# Side-chain replacements in a minibinder for a bacterial thioesterase domain

The target is a bacterial thioesterase domain-containing protein, possibly represented here by a single domain. Its site comprises several β-strands and neighbouring loops, with both nonpolar and charged side chains.

Target sequence: MRRLNPDHVQTLAERVNTCPFFELMSMQLESFEAGASRLEIALKEKHLQPYGIVHGGVTAAIVDAAAFWAVYACVEEGVGLTTVDIKVNYLAPISAGKMIGRGRCIKAGRTICLADAAIETPEGLLIAHGTATMMVLSSMKLAGQETLPPKFIDE

Starting design, a helical minibinder of 86 residues: GFPELADEIFEVYMESQQPGFDADALLARLDEIDVRLEVVHEEAVAEYEANGGRPAPDEHDPEETFRAVQLFNANVRGAVKARAAQ

Folding the sequences together gives this model.
Amino acid sequence: MRRLNPDHVQTLAERVNTCPFFELMSMQLESFEAGASRLEIALKEKHLQPYGIVHGGVTAAIVDAAAFWAVYACVEEGVGLTTVDIKVNYLAPISAGKMIGRGRCIKAGRTICLADAAIETPEGLLIAHGTATMMVLSSMKLAGQETLPPKFIDE
Amino acid sequence: GFPELADEIFEVYMESQQPGFDADALLARLDEIDVRLEVVHEEAVAEYEANGGRPAPDEHDPEETFRAVQLFNANVRGAVKARAAQ
Repeated sequence: MRRLNPDHVQTLAERVNTCPFFELMSMQLESFEAGASRLEIALKEKHLQPYGIVHGGVTAAIVDAAAFWAVYACVEEGVGLTTVDIKVNYLAPISAGKMIGRGRCIKAGRTICLADAAIETPEGLLIAHGTATMMVLSSMKLAGQETLPPKFIDE
Repeated sequence: GFPELADEIFEVYMESQQPGFDADALLARLDEIDVRLEVVHEEAVAEYEANGGRPAPDEHDPEETFRAVQLFNANVRGAVKARAAQ
């Protein structure tokens, strides 16, 4: 029985959390496992659009990331994923505090994967919900993939 | 089948990132892939119907998969055209 390797998860999350885009967004990948993910954005003035609320692009970024990391552990080692489309429903404005993204894999297939993500405040107010379709690409590789611990381990 | 076509589309994208790529040749390959995609789609629908209207455990509904691969092809076509204009 194969399971997600905790060493892989830890090493990859550290790399993701220090990549330029995650730093730009003040976004953190808190956890992921097969079919689920949890991310946060600590909201700052840089995230606000001209009317003083969080820009929809910021919300879309955490929807896409949450969906991606919910699917990541559902696909085979060595294959890549790229988003084909997302749809975001913006349900409440937010201007401060933090956003929590929870991704859920709906179905991981050989060609595409489908996931959704719910974006909430810490108090549980639903800010947004979105879906993402990702293409499975056998030749697409993560940067530095060769230095990661194995993705799965046998038990 | 669909996974092989998706990988071929990605190969076109990767080739378009190389200096001196042949845009007309790459666009023609994407056109050829669209033609093959129609055949793969028809085959996938026939298999889906023969299986009682249920996809295999590791496959999505063939209409959803077809739409996604079509969109990917269109996106890469747009990327090739944009790079050719630079």

All structures and binding outcomes described here are computed, not measured. Each mutant carries one replacement in the binder and is compared with the parent sequence, meaning the best design up to that point.

## 1. Aspartate 58 to isoleucine

Replacing aspartate 58 with isoleucine gives a poorer predicted binder. Either loop residue lies against the target's Arg110 and forms a backbone-to-backbone hydrogen bond with it, so the contacts do not explain the loss. A negative charge may simply suit the arginine's surroundings better.

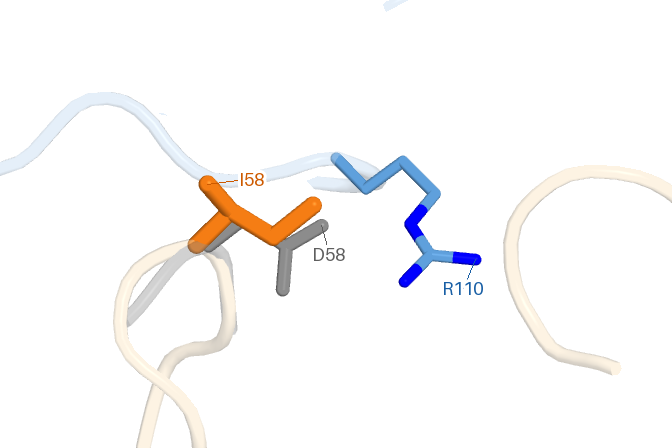
Aspartate 58 (gray) to isoleucine (orange), with the target's Arg110 (blue). Only one of the repeated predictions is pictured each time, with dashes for its possible hydrogen bonds; a bond that most other predictions lack is treated as absent in the text.

## 2. Asparagine 75 to glutamine

With asparagine 75 changed to glutamine, in helix 3, predicted binding is improved. Asn75 only grazes the target's Val84, whereas Gln75 hydrogen-bonds to its backbone. The extra methylene probably brings the amide within reach of the strand. This mutant becomes the parent sequence.

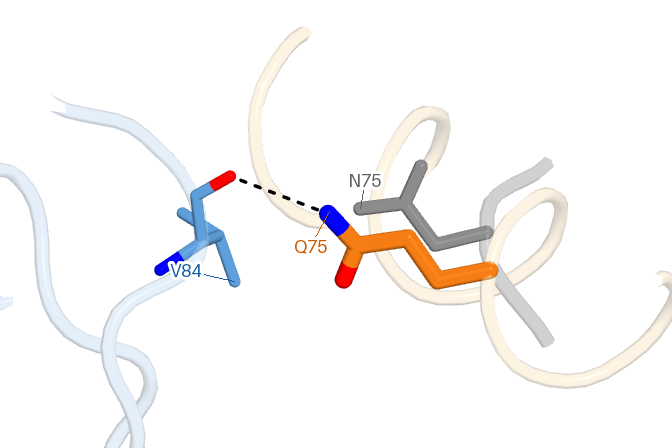
Asparagine 75 to glutamine, with the target's Val84.

## 3. Phenylalanine 2 to serine

Changing phenylalanine 2 to serine, in helix 1, leaves predicted binding essentially unchanged. Serine touches the target's Thr111 as the ring does, while the binder's Pro3 and Asp7 gain packing against Thr111 and Ser138, respectively. The ring appears dispensable, but the parent sequence stands.

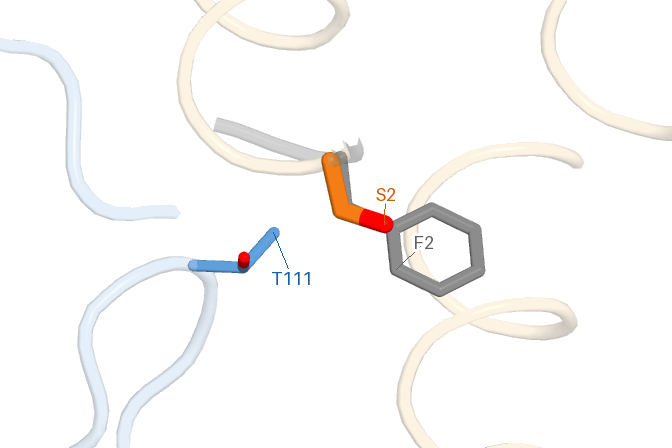
Phenylalanine 2 to serine, with the target's Thr111.

## 4. Histidine 60 to phenylalanine

The loop replacement of histidine 60 with phenylalanine increases predicted affinity. His60 hydrogen-bonds to the backbone of the target's Lys107 and Ile112, and packs against both residues and Leu114. Phe60 gives up the hydrogen bonds but keeps the packing and extends it to Gly109 and Cys113. Broader nonpolar contact seems to outweigh the polar interactions lost. Phe60 joins Gln75 in the parent sequence.

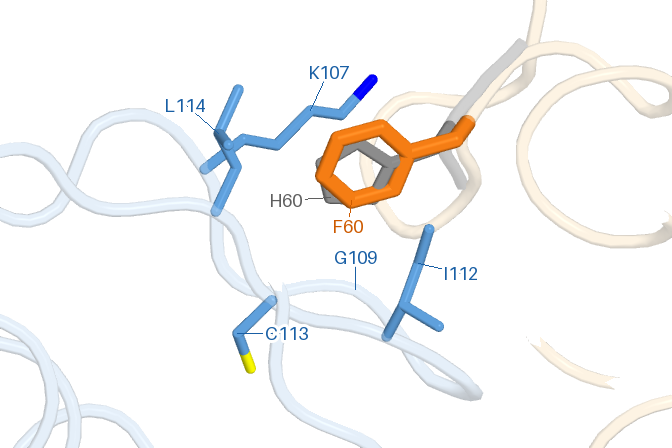
Histidine 60 to phenylalanine, with the target's Lys107, Gly109, Ile112, Cys113 and Leu114.

## 5. Glutamate 64 to methionine

Glutamate 64 to methionine, in helix 3, comes out about level in the prediction. Glu64 hardly reaches the target's Ile112, while Met64 rests on both Ile112 and Leu114. The added packing brings no clear benefit, perhaps because the binder's Phe60 already covers these residues. Glu64 stays.

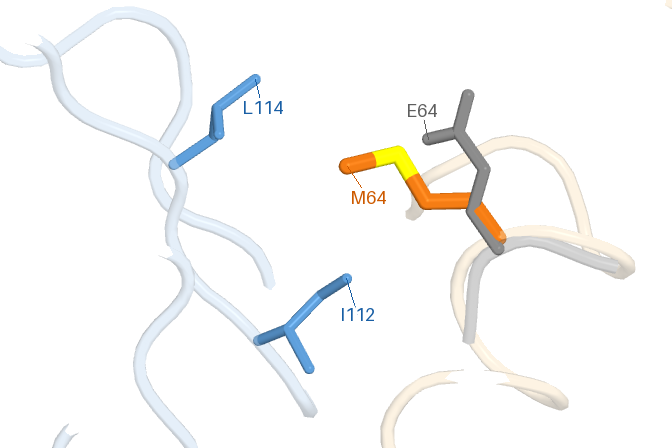
Glutamate 64 to methionine, with the target's Ile112 and Leu114.

## 6. Phenylalanine 72 to methionine

The mutant taking phenylalanine 72 to methionine is predicted to bind worse. From helix 3, Phe72 spans the target's Thr82, Val84, Met135 and Leu137. Methionine retains only Met135 and Leu137, and the binder's Leu71 loses contact with Asp85. A flexible chain evidently covers these strands less well than a broad ring.

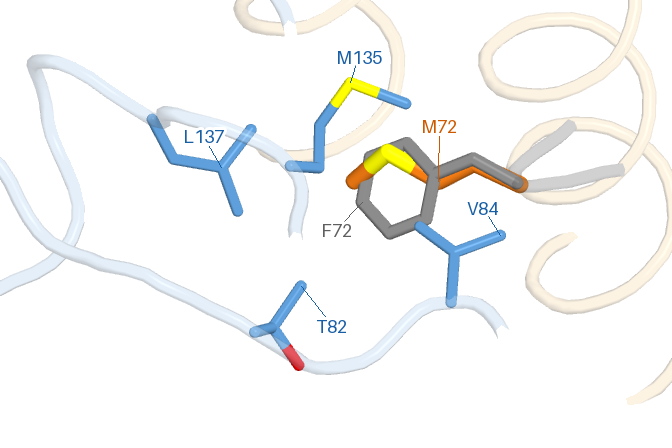
Phenylalanine 72 to methionine, with the target's Thr82, Val84, Met135 and Leu137.

## 7. Alanine 25 to glycine

Predicted affinity holds steady when alanine 25 becomes glycine. Neither residue makes a lasting contact with the target from this position in helix 2. Glycine generally destabilizes helices, but no such cost is apparent here. The parent sequence keeps alanine.

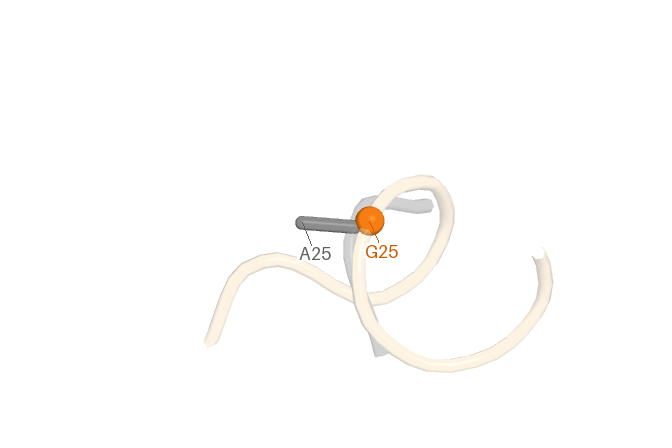
Alanine 25 to glycine, with no target residue near enough to be drawn.

## 8. Phenylalanine 2 to tyrosine

Phenylalanine 2 to tyrosine yields a comparable predicted binder and is not adopted. Both rings lie against the target's Thr111, and the hydroxyl adds no new interaction. Together with the serine mutant, this suggests a position that tolerates quite different sizes and polarities.

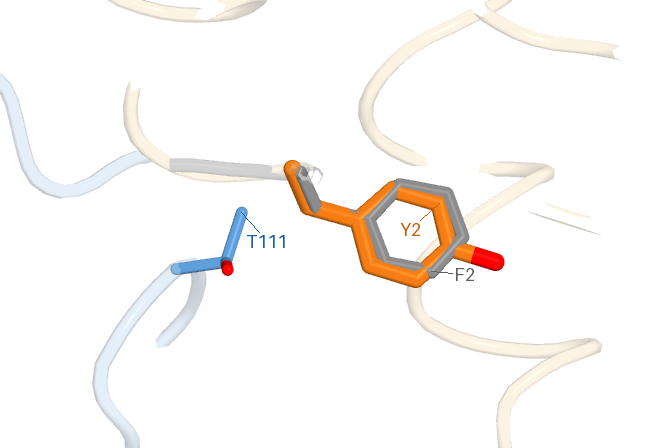
Phenylalanine 2 to tyrosine, with the target's Thr111.

## 9. Phenylalanine 10 to tryptophan

Exchanging phenylalanine 10 for tryptophan, in helix 1, makes little difference to predicted binding. Each side chain packs against the target's Leu137 and Met140. This nonpolar patch seems to accommodate the larger ring without offering it further partners, and Phe10 is retained.

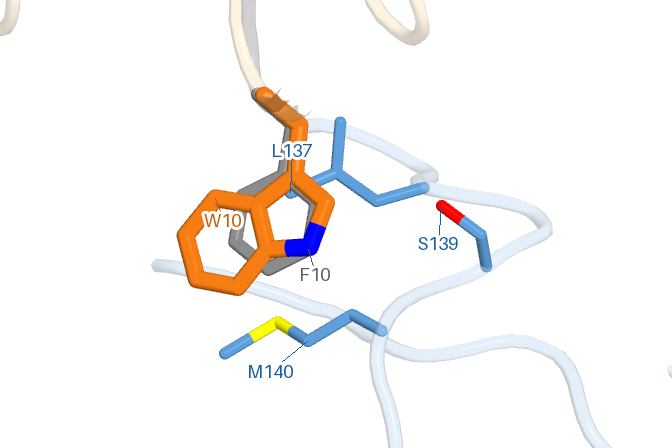
Phenylalanine 10 to tryptophan, with the target's Leu137, Ser139 and Met140.

## 10. Phenylalanine 72 to valine

Phenylalanine 72 to valine comes out behind in the prediction. Valine reaches the target's Met135 but no longer Thr82, Val84 or Leu137. Along helix 3, the binder also loses the packing of Ala68 on Ile112 and Leu71 on Asp85, and the hydrogen bond from Gln75 to Val84. Its Phe10 gains contact with Ser139, apparently too little to compensate. As with methionine, the effects spread beyond position 72, suggesting that the ring helps seat the helix.

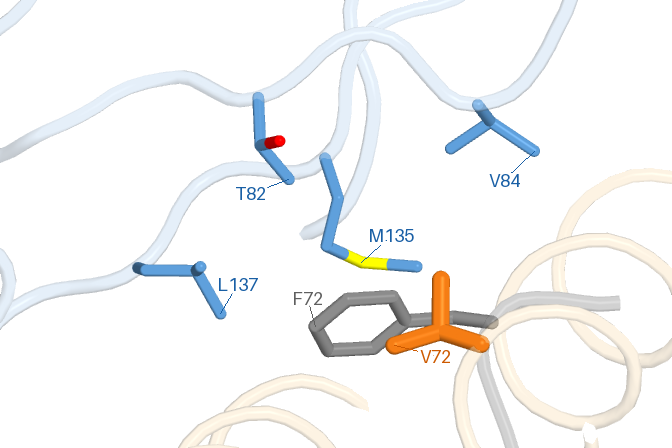
Phenylalanine 72 to valine, with the target's Thr82, Val84, Met135 and Leu137.

## 11. Alanine 6 to arginine

Replacing alanine 6 with arginine, in helix 1, sharply reduces predicted binding. Ala6 sits against the target's Met135. Arg6 keeps that contact, adds Thr111 and hydrogen-bonds to the backbone of Arg110 and Val136, while the binder's Phe10 picks up Ser139. However, its Phe2 leaves Thr111, Pro3 leaves Arg110, and Asp7 loses its hydrogen bond to the Ser138 backbone. The long side chain probably displaces the start of the helix, at a cost its new bonds cannot repay.

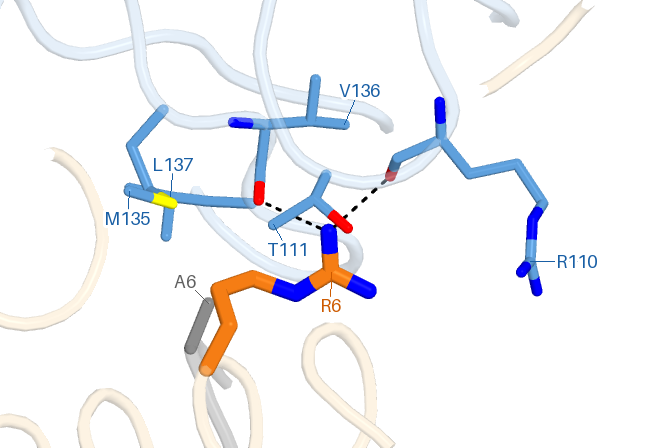
Alanine 6 to arginine, with the target's Arg110, Thr111, Met135, Val136 and Leu137.

## 12. Alanine 56 to leucine

Alanine 56 to leucine is predicted to bind about as well as the parent sequence, which is kept. Both residues merely brush the target's Lys107. This loop position appears too peripheral for added nonpolar bulk to matter.

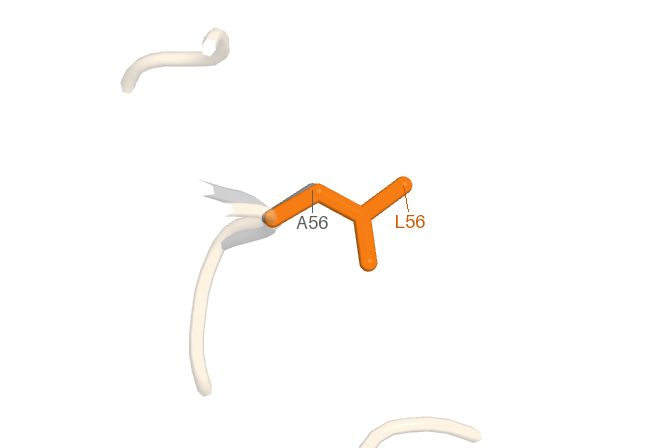
Alanine 56 to leucine, with no target residue close enough to be shown.

## 13. Leucine 71 to glutamate

With leucine 71 changed to glutamate, in helix 3, predicted affinity is much the same. Leu71 contacts the target's Val84 and Asp85, whereas Glu71 keeps only Val84, and the binder's Phe72 loses its own contact with Val84. Neither these losses nor an acid near Asp85 carries a clear penalty, which the contacts leave unexplained. Leu71 remains.

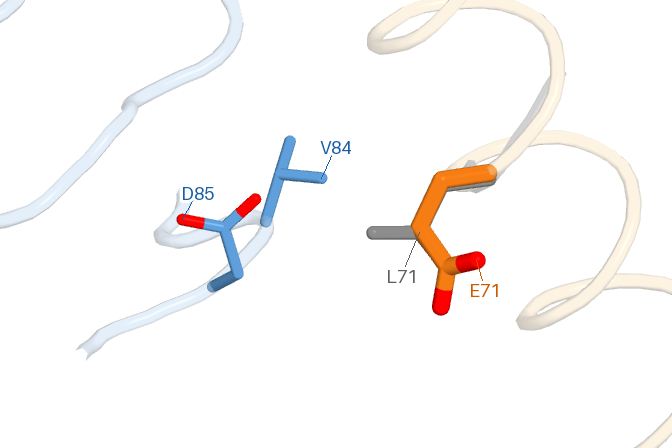
Leucine 71 to glutamate, with the target's Val84 and Asp85.

## 14. Phenylalanine 10 to leucine

Predicted affinity decreases when phenylalanine 10 becomes leucine. Leu10 still meets the target's Leu137 and Met140 and adds Ser139, but the binder's Phe72 loses touch with Thr82. Since tryptophan is tolerated, a large aromatic side chain may fill this space better and help support neighbouring packing.

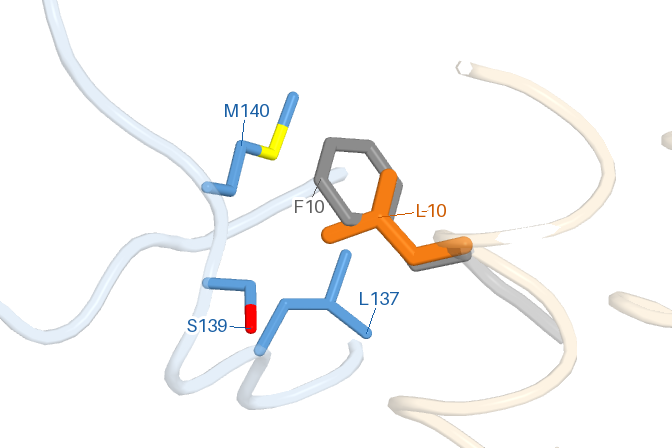
Phenylalanine 10 to leucine, with the target's Leu137, Ser139 and Met140.

## 15. Alanine 68 to lysine

Alanine 68 to lysine, in helix 3, comes out neither ahead nor behind in the prediction. Lys68 preserves alanine's contact with the target's Ile112, adds Thr133 and forms a salt bridge with Asp85. The cost of desolvating and ordering a flexible, charged side chain may offset these gains. The replacement is not carried forward.

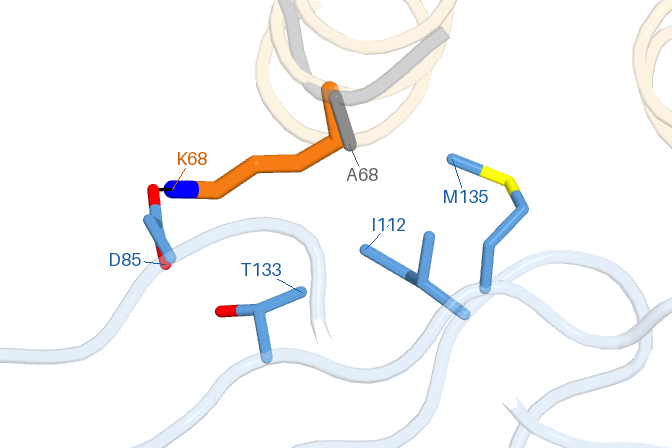
Alanine 68 to lysine, with the target's Asp85, Ile112, Thr133 and Met135.

## 16. Alanine 6 to tryptophan

Alanine 6 to tryptophan makes a far poorer predicted binder. Whereas Ala6 fits against the target's Met135, the mutant cannot be placed reliably on the target, so its contacts are uncertain. Arginine and tryptophan differ in chemistry but share bulk, which points to limited room at this position.

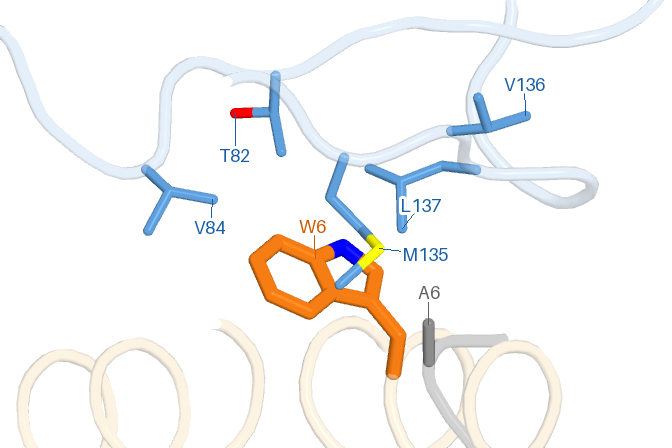
Alanine 6 to tryptophan, with the target's Thr82, Val84, Met135, Val136 and Leu137.

## The final design and the target's preferences

The best design combines asparagine 75 to glutamine with histidine 60 to phenylalanine. It is predicted to bind far better than the starting design, and its interface is modelled with confidence.

Final sequence: GFPELADEIFEVYMESQQPGFDADALLARLDEIDVRLEVVHEEAVAEYEANGGRPAPDEFDPEETFRAVQLFNAQVRGAVKARAAQ

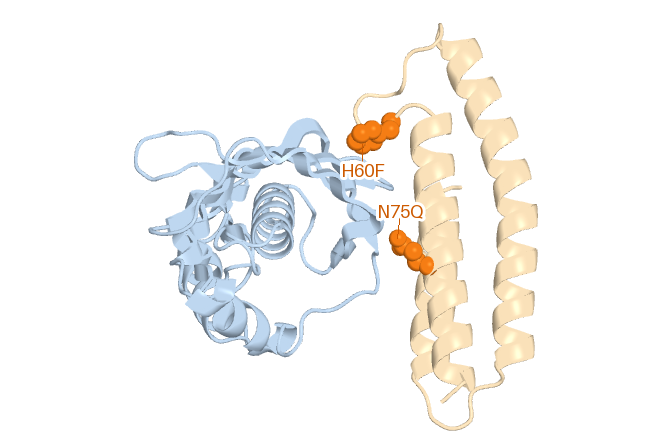
The final complex, with the target in pale blue, the binder in pale orange and the side chains that differ from the start as orange spheres.

The predictions favor aromatic side chains at three binder positions: phenylalanine at 60 against the target's Ile112 and Leu114, phenylalanine at 72 across Thr82, Val84, Met135 and Leu137, and phenylalanine or tryptophan at 10 against Leu137 and Met140. They also favor a small residue at 6, facing Met135, an amide at 75 long enough to reach the Val84 backbone, and aspartate over isoleucine at 58, beside Arg110.

The modelled interface also includes hydrogen bonds from the binder's Asp7 to the target's Ser138, and salt bridges from the binder's Glu59 and Arg67 to the target's Arg110 and Asp85, respectively, although no mutant tests these positions directly. Binder positions 2, 25, 56, 64, 68 and 71 tolerate the replacements tried, without clear gain even where contacts are added. The predictions chiefly argue against bulk at position 6 and against trading the rings at 10 and 72 for smaller, non-aromatic side chains.